# Fitting a nanobody to an ABM domain-containing protein

A proline sits in a loop between a helix and a strand of the target, a bacterial ABM domain-containing protein. The starting nanobody gathers framework and CDR3 side chains around it and reaches onto both helix and strand. All structures and binding outcomes here come from computation, not measurement.

Target sequence: MSGISKTVVSLQPGKMEEVTKFIDTQAHLVTELEGIIGFAVAVTGTDEVTIIGVYENTKSAEAASATVQKVFSEMAPLMAAPPDRGVYSGVWFGK

Starting nanobody: EVQLVESGGGLVQPGGSLRLSCAASGFTVNDYFVGWFRQAPGQEREFVALIRPGDGSTDYEDSAKGRFTISRDNAKNTVYLQMNSLKPEDTGVYFCAAFYMSPPSPRSKTYWGQGTQVTVSS

The two are predicted to dock like this:
Amino acid sequence: MSGISKTVVSLQPGKMEEVTKFIDTQAHLVTELEGIIGFAVAVTGTDEVTIIGVYENTKSAEAASATVQKVFSEMAPLMAAPPDRGVYSGVWFGK
Amino acid sequence: EVQLVESGGGLVQPGGSLRLSCAASGFTVNDYFVGWFRQAPGQEREFVALIRPGDGSTDYEDSAKGRFTISRDNAKNTVYLQMNSLKPEDTGVYFCAAFYMSPPSPRSKTYWGQGTQVTVSS
């Protein structure tokens, strides 16, 4: 079973451009995580982004927690609320 | 049972000061990110300040820098927000929250206090 992370981030009004620029500057760090398969960031509302991480297993997703927490904590001033994050067992199908 | 109880809000003149308290029970504040968020009537909640688990490093929203200080007293299991040079735009309900930025479990929760009203009237 793959490890799948889902993080919903509510943003301060008008902060979408700043958040996407920040994510772009950090994306390579999180894609270097051991056991990572991929990440996707979706704009899921006017002031909301959702981040999906796919890992080989839940242990890899859990082991990434400290690095991901550090990256997310740098977005804290741009957020309207704490992130809503979970790690799940699941399946993923690539091409 | 996990609880966060805010106190210290009130009515203050512009330029005044208030110290908010967020007293926690059922968990150790040093193990969590603890933050203050405020909500003015008719507006969305916005980030004010946070303090990180462990090393206690902090972040502030731009208008709070130099005016507000978040701190933690581990012996009292309490987080404070010292607010100086208050402005009418600081008016709102202030909530404290304890949370992870990257929770290890799908059942991990953000814990919120009930909120404390801060009113800065000219």

Numbering runs sequentially along each chain, without an antibody scheme, and residues belong to the binder unless marked as the target's. Each variant is built from and compared with the incumbent, the best design so far.

## CDR3 between helix and strand

S102R replaces a serine that hydrogen-bonds to target Ser65, Gln69 and Arg85 and lies against target Val68. Following this substitution, the target is predicted to be bound less well than by the incumbent. No reliable pose emerges; arginine may be too long here, and its charge may repel target Arg85.

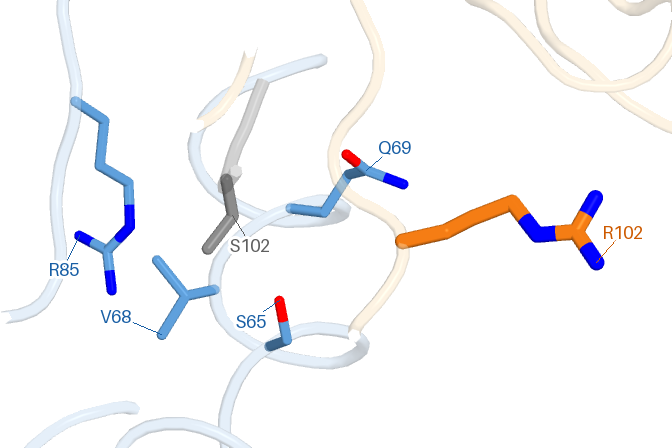
S102R laid onto the incumbent's pose, with the old side chain gray, the new one orange, and target Ser65, Val68, Gln69 and Arg85 blue. Throughout, dashed lines are the polar contacts of just the one model drawn; the text follows the consensus of the predictions, so the two can differ.

P106F changes a proline resting on Val87 and Tyr88 of the target strand. This variant is expected to underperform the incumbent. Its placement is uncertain, but proline's compact, rigid ring may help shape the loop.

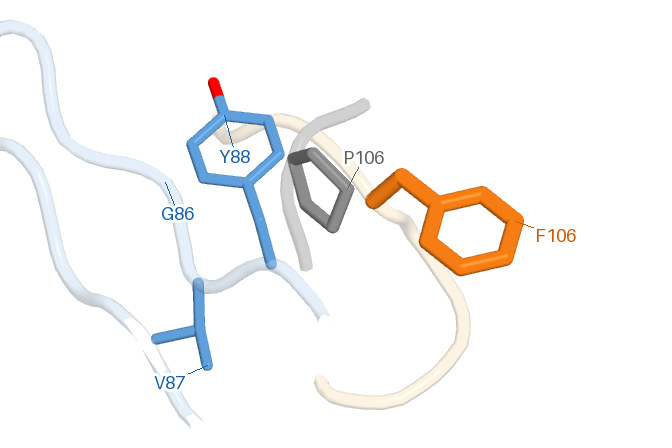
P106F laid onto the incumbent's pose beside target Gly86, Val87 and Tyr88.

M101I alters a methionine that contacts target Gln69, Phe72, Ser73, Ala76, Met79 and Pro83, with a backbone hydrogen bond to that glutamine. The substitution is predicted to weaken binding. New contacts cannot be assigned, though a branched side chain probably follows this surface less easily than flexible methionine.

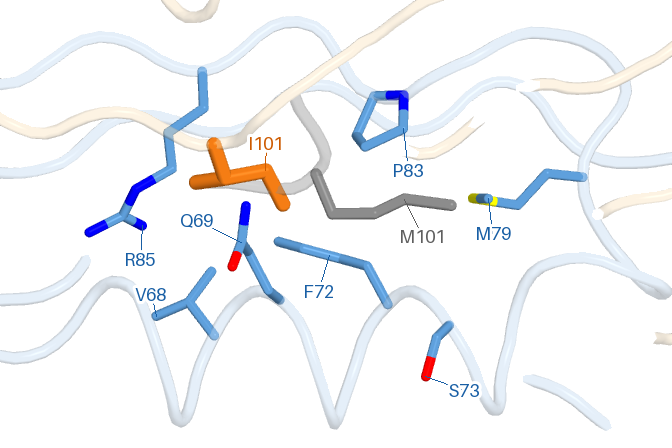
M101I with target Val68, Gln69, Phe72, Ser73, Met79, Pro83 and Arg85.

F99L exchanges the ring lying on target Pro82 and Pro83 for an aliphatic group. Once it is in the sequence, computed affinity is lower. The pose is unresolved, but aromatic faces pair well with prolines, and leucine presumably forfeits that pairing.

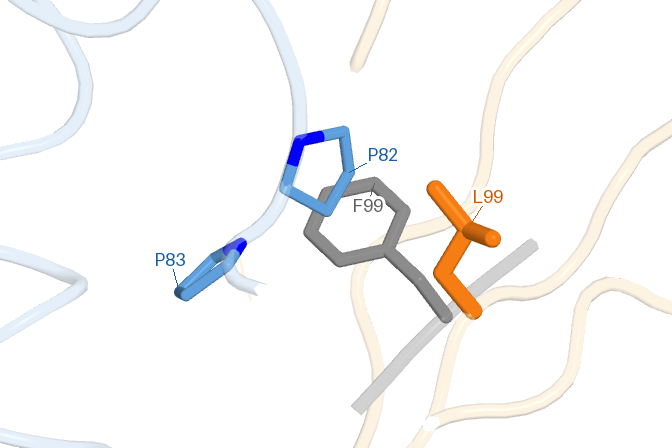
F99L with target Pro82 and Pro83.

## CDR2 and the length of CDR3

R52H, M101F and P103T come together. Arg52 hydrogen-bonds to target Ser73, Met101 spans the target's helix and loop, and Pro103 meets target Arg85. Following these substitutions, modelled binding is worse than the incumbent's. With no dependable structure, the loss cannot be apportioned.

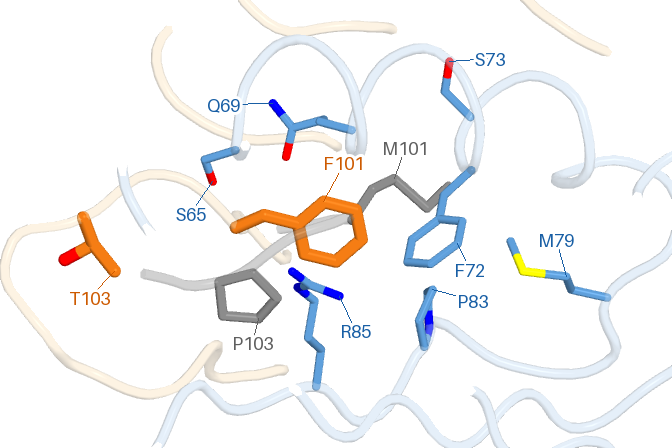
M101F and P103T laid onto the incumbent's pose near target Ser65, Gln69, Phe72 and Arg85.

S105M, P106L and T110I change a serine grazing the target strand, the proline on target Val87 and Tyr88, and a threonine on target Pro82. The variant is predicted to underperform the incumbent. It has no settled pose, and added hydrophobic bulk seems insufficient by itself.

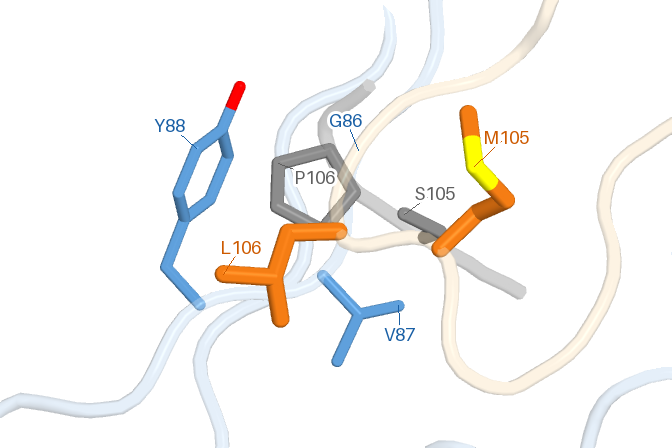
P106L and S105M laid onto the incumbent's pose beside target Gly86, Val87 and Tyr88.

M101V shortens the side chain reaching target Phe72, Met79 and Pro83. The calculations predict weaker binding. The geometry is uncertain, but valine, like isoleucine, branches near the backbone and probably lacks methionine's reach.

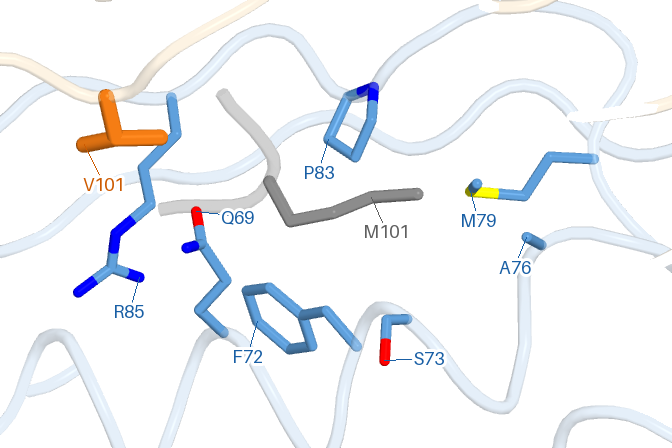
M101V laid onto the incumbent's pose near target Gln69, Phe72, Met79 and Pro83.

F99L, M101L and T110V alter residues that together cover target Pro82, Pro83 and the adjacent helix. With these in place, expected affinity is lower. No trustworthy pose results; F99L was unfavorable alone and may account for the decline.

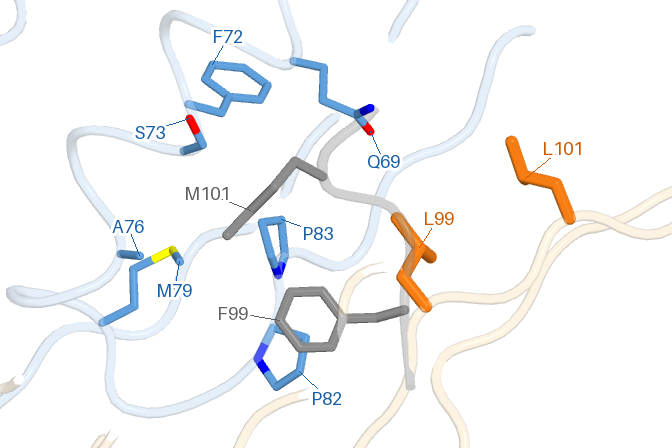
M101L and F99L laid onto the incumbent's pose near target Phe72, Met79, Pro82 and Pro83.

L50Y enlarges a CDR2 leucine that touches target Ala76. Following the change, the target is predicted to be held less well. Tyrosine's contacts are unclear, but its ring may crowd the helix.

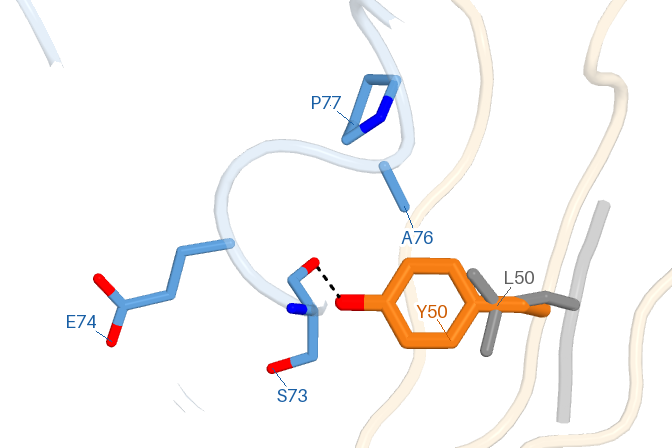
L50Y with target Ser73, Glu74, Ala76 and Pro77.

S105A removes the hydroxyl from a serine that only brushes target Arg85, Gly86 and Val87. The variant roughly matches the incumbent in predicted binding and is not kept. Ala105 grazes target Glu62, while Pro106 and Ser108 gain backbone hydrogen bonds to target Val87 and Arg85, respectively. Leu50 and Pro103 lose their packing, so gains and losses may cancel.

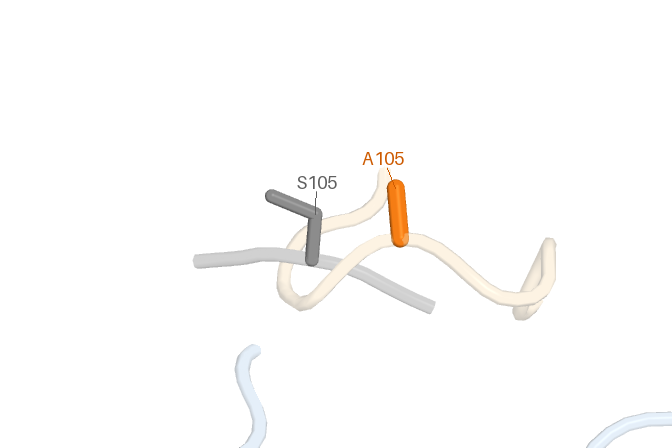
S105A, with no target residue close enough to draw.

## The base of CDR3 and the proline loop

A97Y replaces an alanine that scarcely reaches target Pro82. It is predicted to strengthen binding greatly, and the variant becomes the incumbent. Tyr97 lies against that proline, probably filling space that alanine left empty. Nearby, Phe33 and Phe99 gain contact with target Phe72 as Met101 loses it, and Tyr100 meets target Gln69. Phe47 loses its backbone hydrogen bond to target Met79, and Leu50 eases off target Ala76.

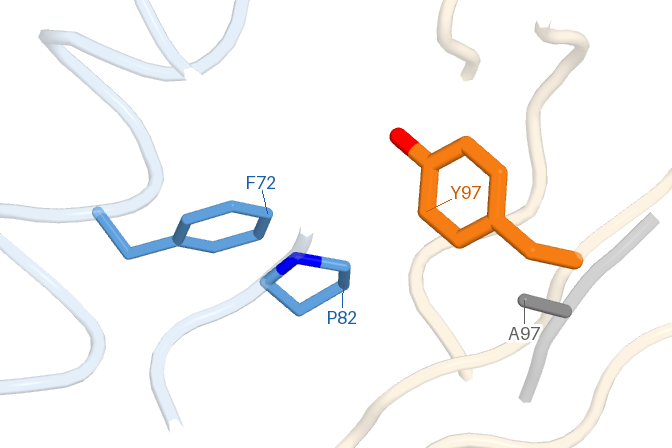
A97Y with target Phe72 and Pro82.

F99W enlarges the ring now touching target Phe72, Pro82 and Pro83. Once it joins Tyr97, computed affinity is far higher, making this the new incumbent. Trp99 keeps both prolines and trades target Phe72 for target Gln69 and Ser73. Among other shifts, Arg52 settles against target Ser73 and Met101 against target Pro83. The broad indole appears to bridge loop and helix, which fits the poorer result with leucine.

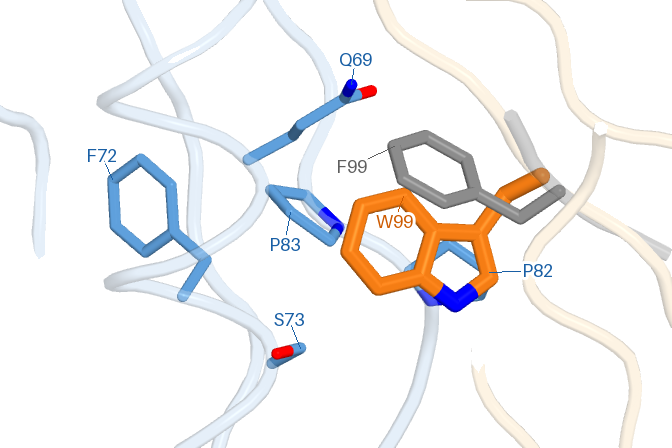
F99W with target Gln69, Phe72, Ser73, Pro82 and Pro83.

## The helix face and neighboring loop

R52H, now alone, replaces an arginine that lies against target Ser73 and hydrogen-bonds to its side chain and backbone. Following this substitution, predicted binding is worse than the incumbent's. His52 makes only glancing contact with the serine, probably being too short to keep those bonds.

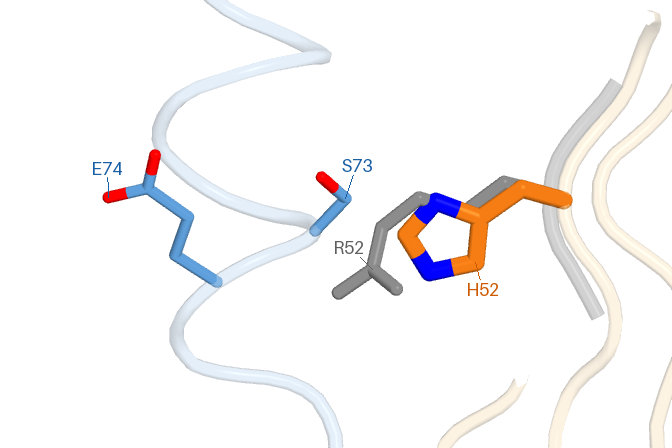
R52H with target Ser73 and Glu74.

W99V, P104K and S108I change the bridging tryptophan, a proline skimming target Glu62, and a serine hydrogen-bonded to the backbone of target Arg85. The variant is expected to fall far below the incumbent. It cannot be placed reliably; losing the indole is a plausible cause, as is losing the serine hydroxyl.

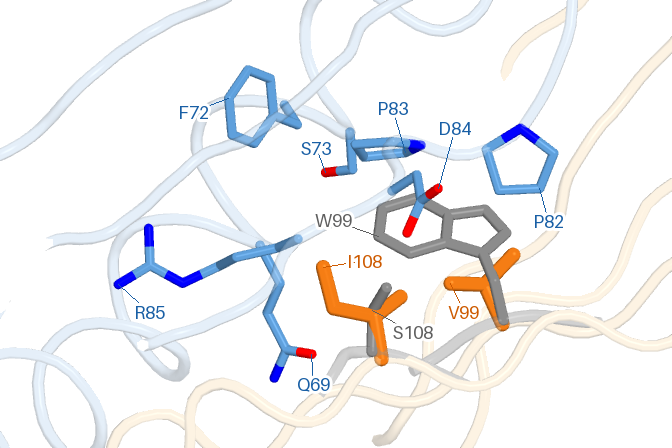
W99V and S108I laid onto the incumbent's pose near target Gln69, Pro82, Pro83 and Arg85.

L50T, R52N and W99S put smaller polar residues in place of the leucine near target Ala76, the arginine on target Ser73, and the tryptophan across loop and helix. Together they are predicted to weaken binding sharply. No convincing pose remains, and the single substitutions suggest that shortening positions 52 and 99 contributes.

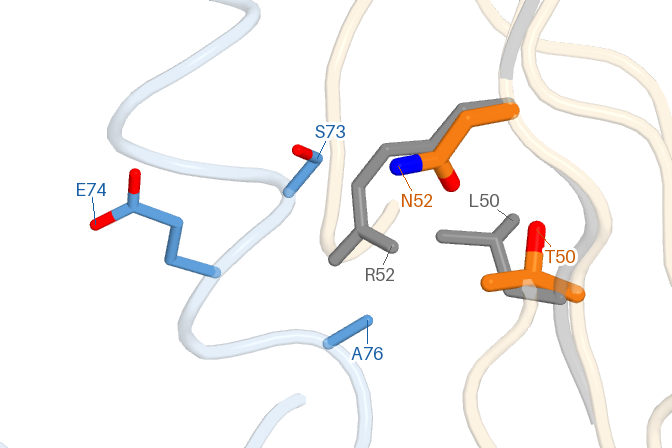
R52N and L50T laid onto the incumbent's pose beside target Ser73, Glu74 and Ala76.

Y97R swaps the ring on target Pro82 for a charged chain. With arginine there, modelled affinity is far lower. Its contacts are unknown, but the result suggests that size alone is insufficient and that the proline prefers an uncharged, aromatic partner.

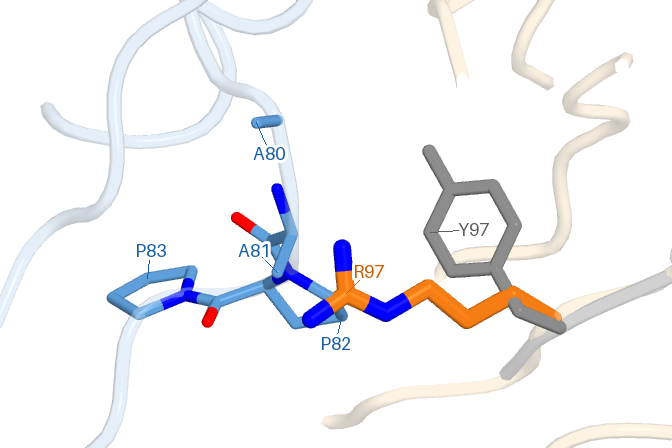
Y97R laid onto the incumbent's pose beside target Ala80, Ala81, Pro82 and Pro83.

L50I, Y100H and P104N alter light contacts: Leu50 with target Ser73 and Ala76, Tyr100 with target Gln69, and Pro104 with target Glu62. Following these substitutions, the target is predicted to be bound better, and all are kept. Ile50 sits against target Ala76, while His100 and Asn104 remain as marginal as their predecessors. A closer fit at position 50 could explain the gain, but no variant isolates it.

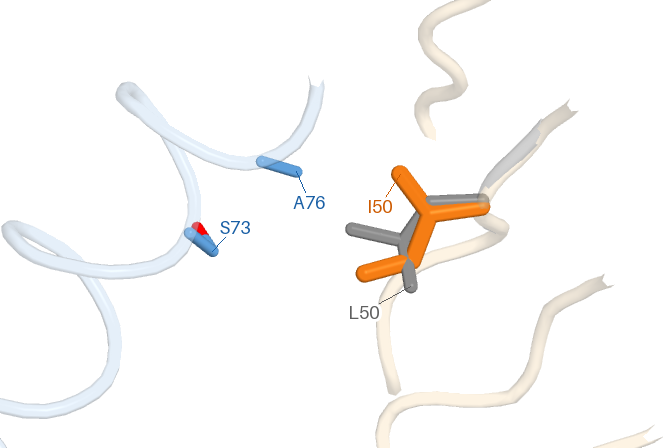
L50I with target Ser73 and Ala76.

## The whole interface

The best design carries L50I, A97Y, F99W, Y100H and P104N. It is predicted to bind far better than the start, and its interface is modelled with confidence.

Final nanobody: EVQLVESGGGLVQPGGSLRLSCAASGFTVNDYFVGWFRQAPGQEREFVAIIRPGDGSTDYEDSAKGRFTISRDNAKNTVYLQMNSLKPEDTGVYFCYAWHMSPNSPRSKTYWGQGTQVTVSS

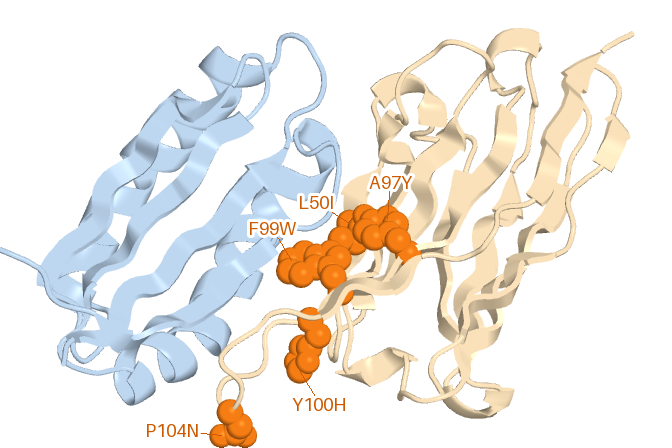
The final complex, with the target pale blue, the binder pale orange, and side chains that differ from the start as orange spheres.

The predictions chiefly favor aromatic cover for the target's proline loop: tyrosine at 97 on target Pro82, and tryptophan at 99 reaching from target Pro82 and Pro83 to the helix. Phe37, Thr110 and Trp112 complete the packing around that loop.

Along the helix, they favor flexible methionine at 101, arginine at 52 to hydrogen-bond with target Ser73, and, less certainly, isoleucine at 50 against target Ala76. Phe33 and Phe47 also lie on this helix. On the strand, Pro106 and Ser108 make backbone hydrogen bonds with target Val87 and Arg85.

The predictions disfavor arginine at 97 or 102, smaller nonaromatic residues at 99, beta-branched residues at 101, histidine at 52, and aromatic bulk at 50 or 106. Large rings appear most useful where they can lie against the target's loop prolines.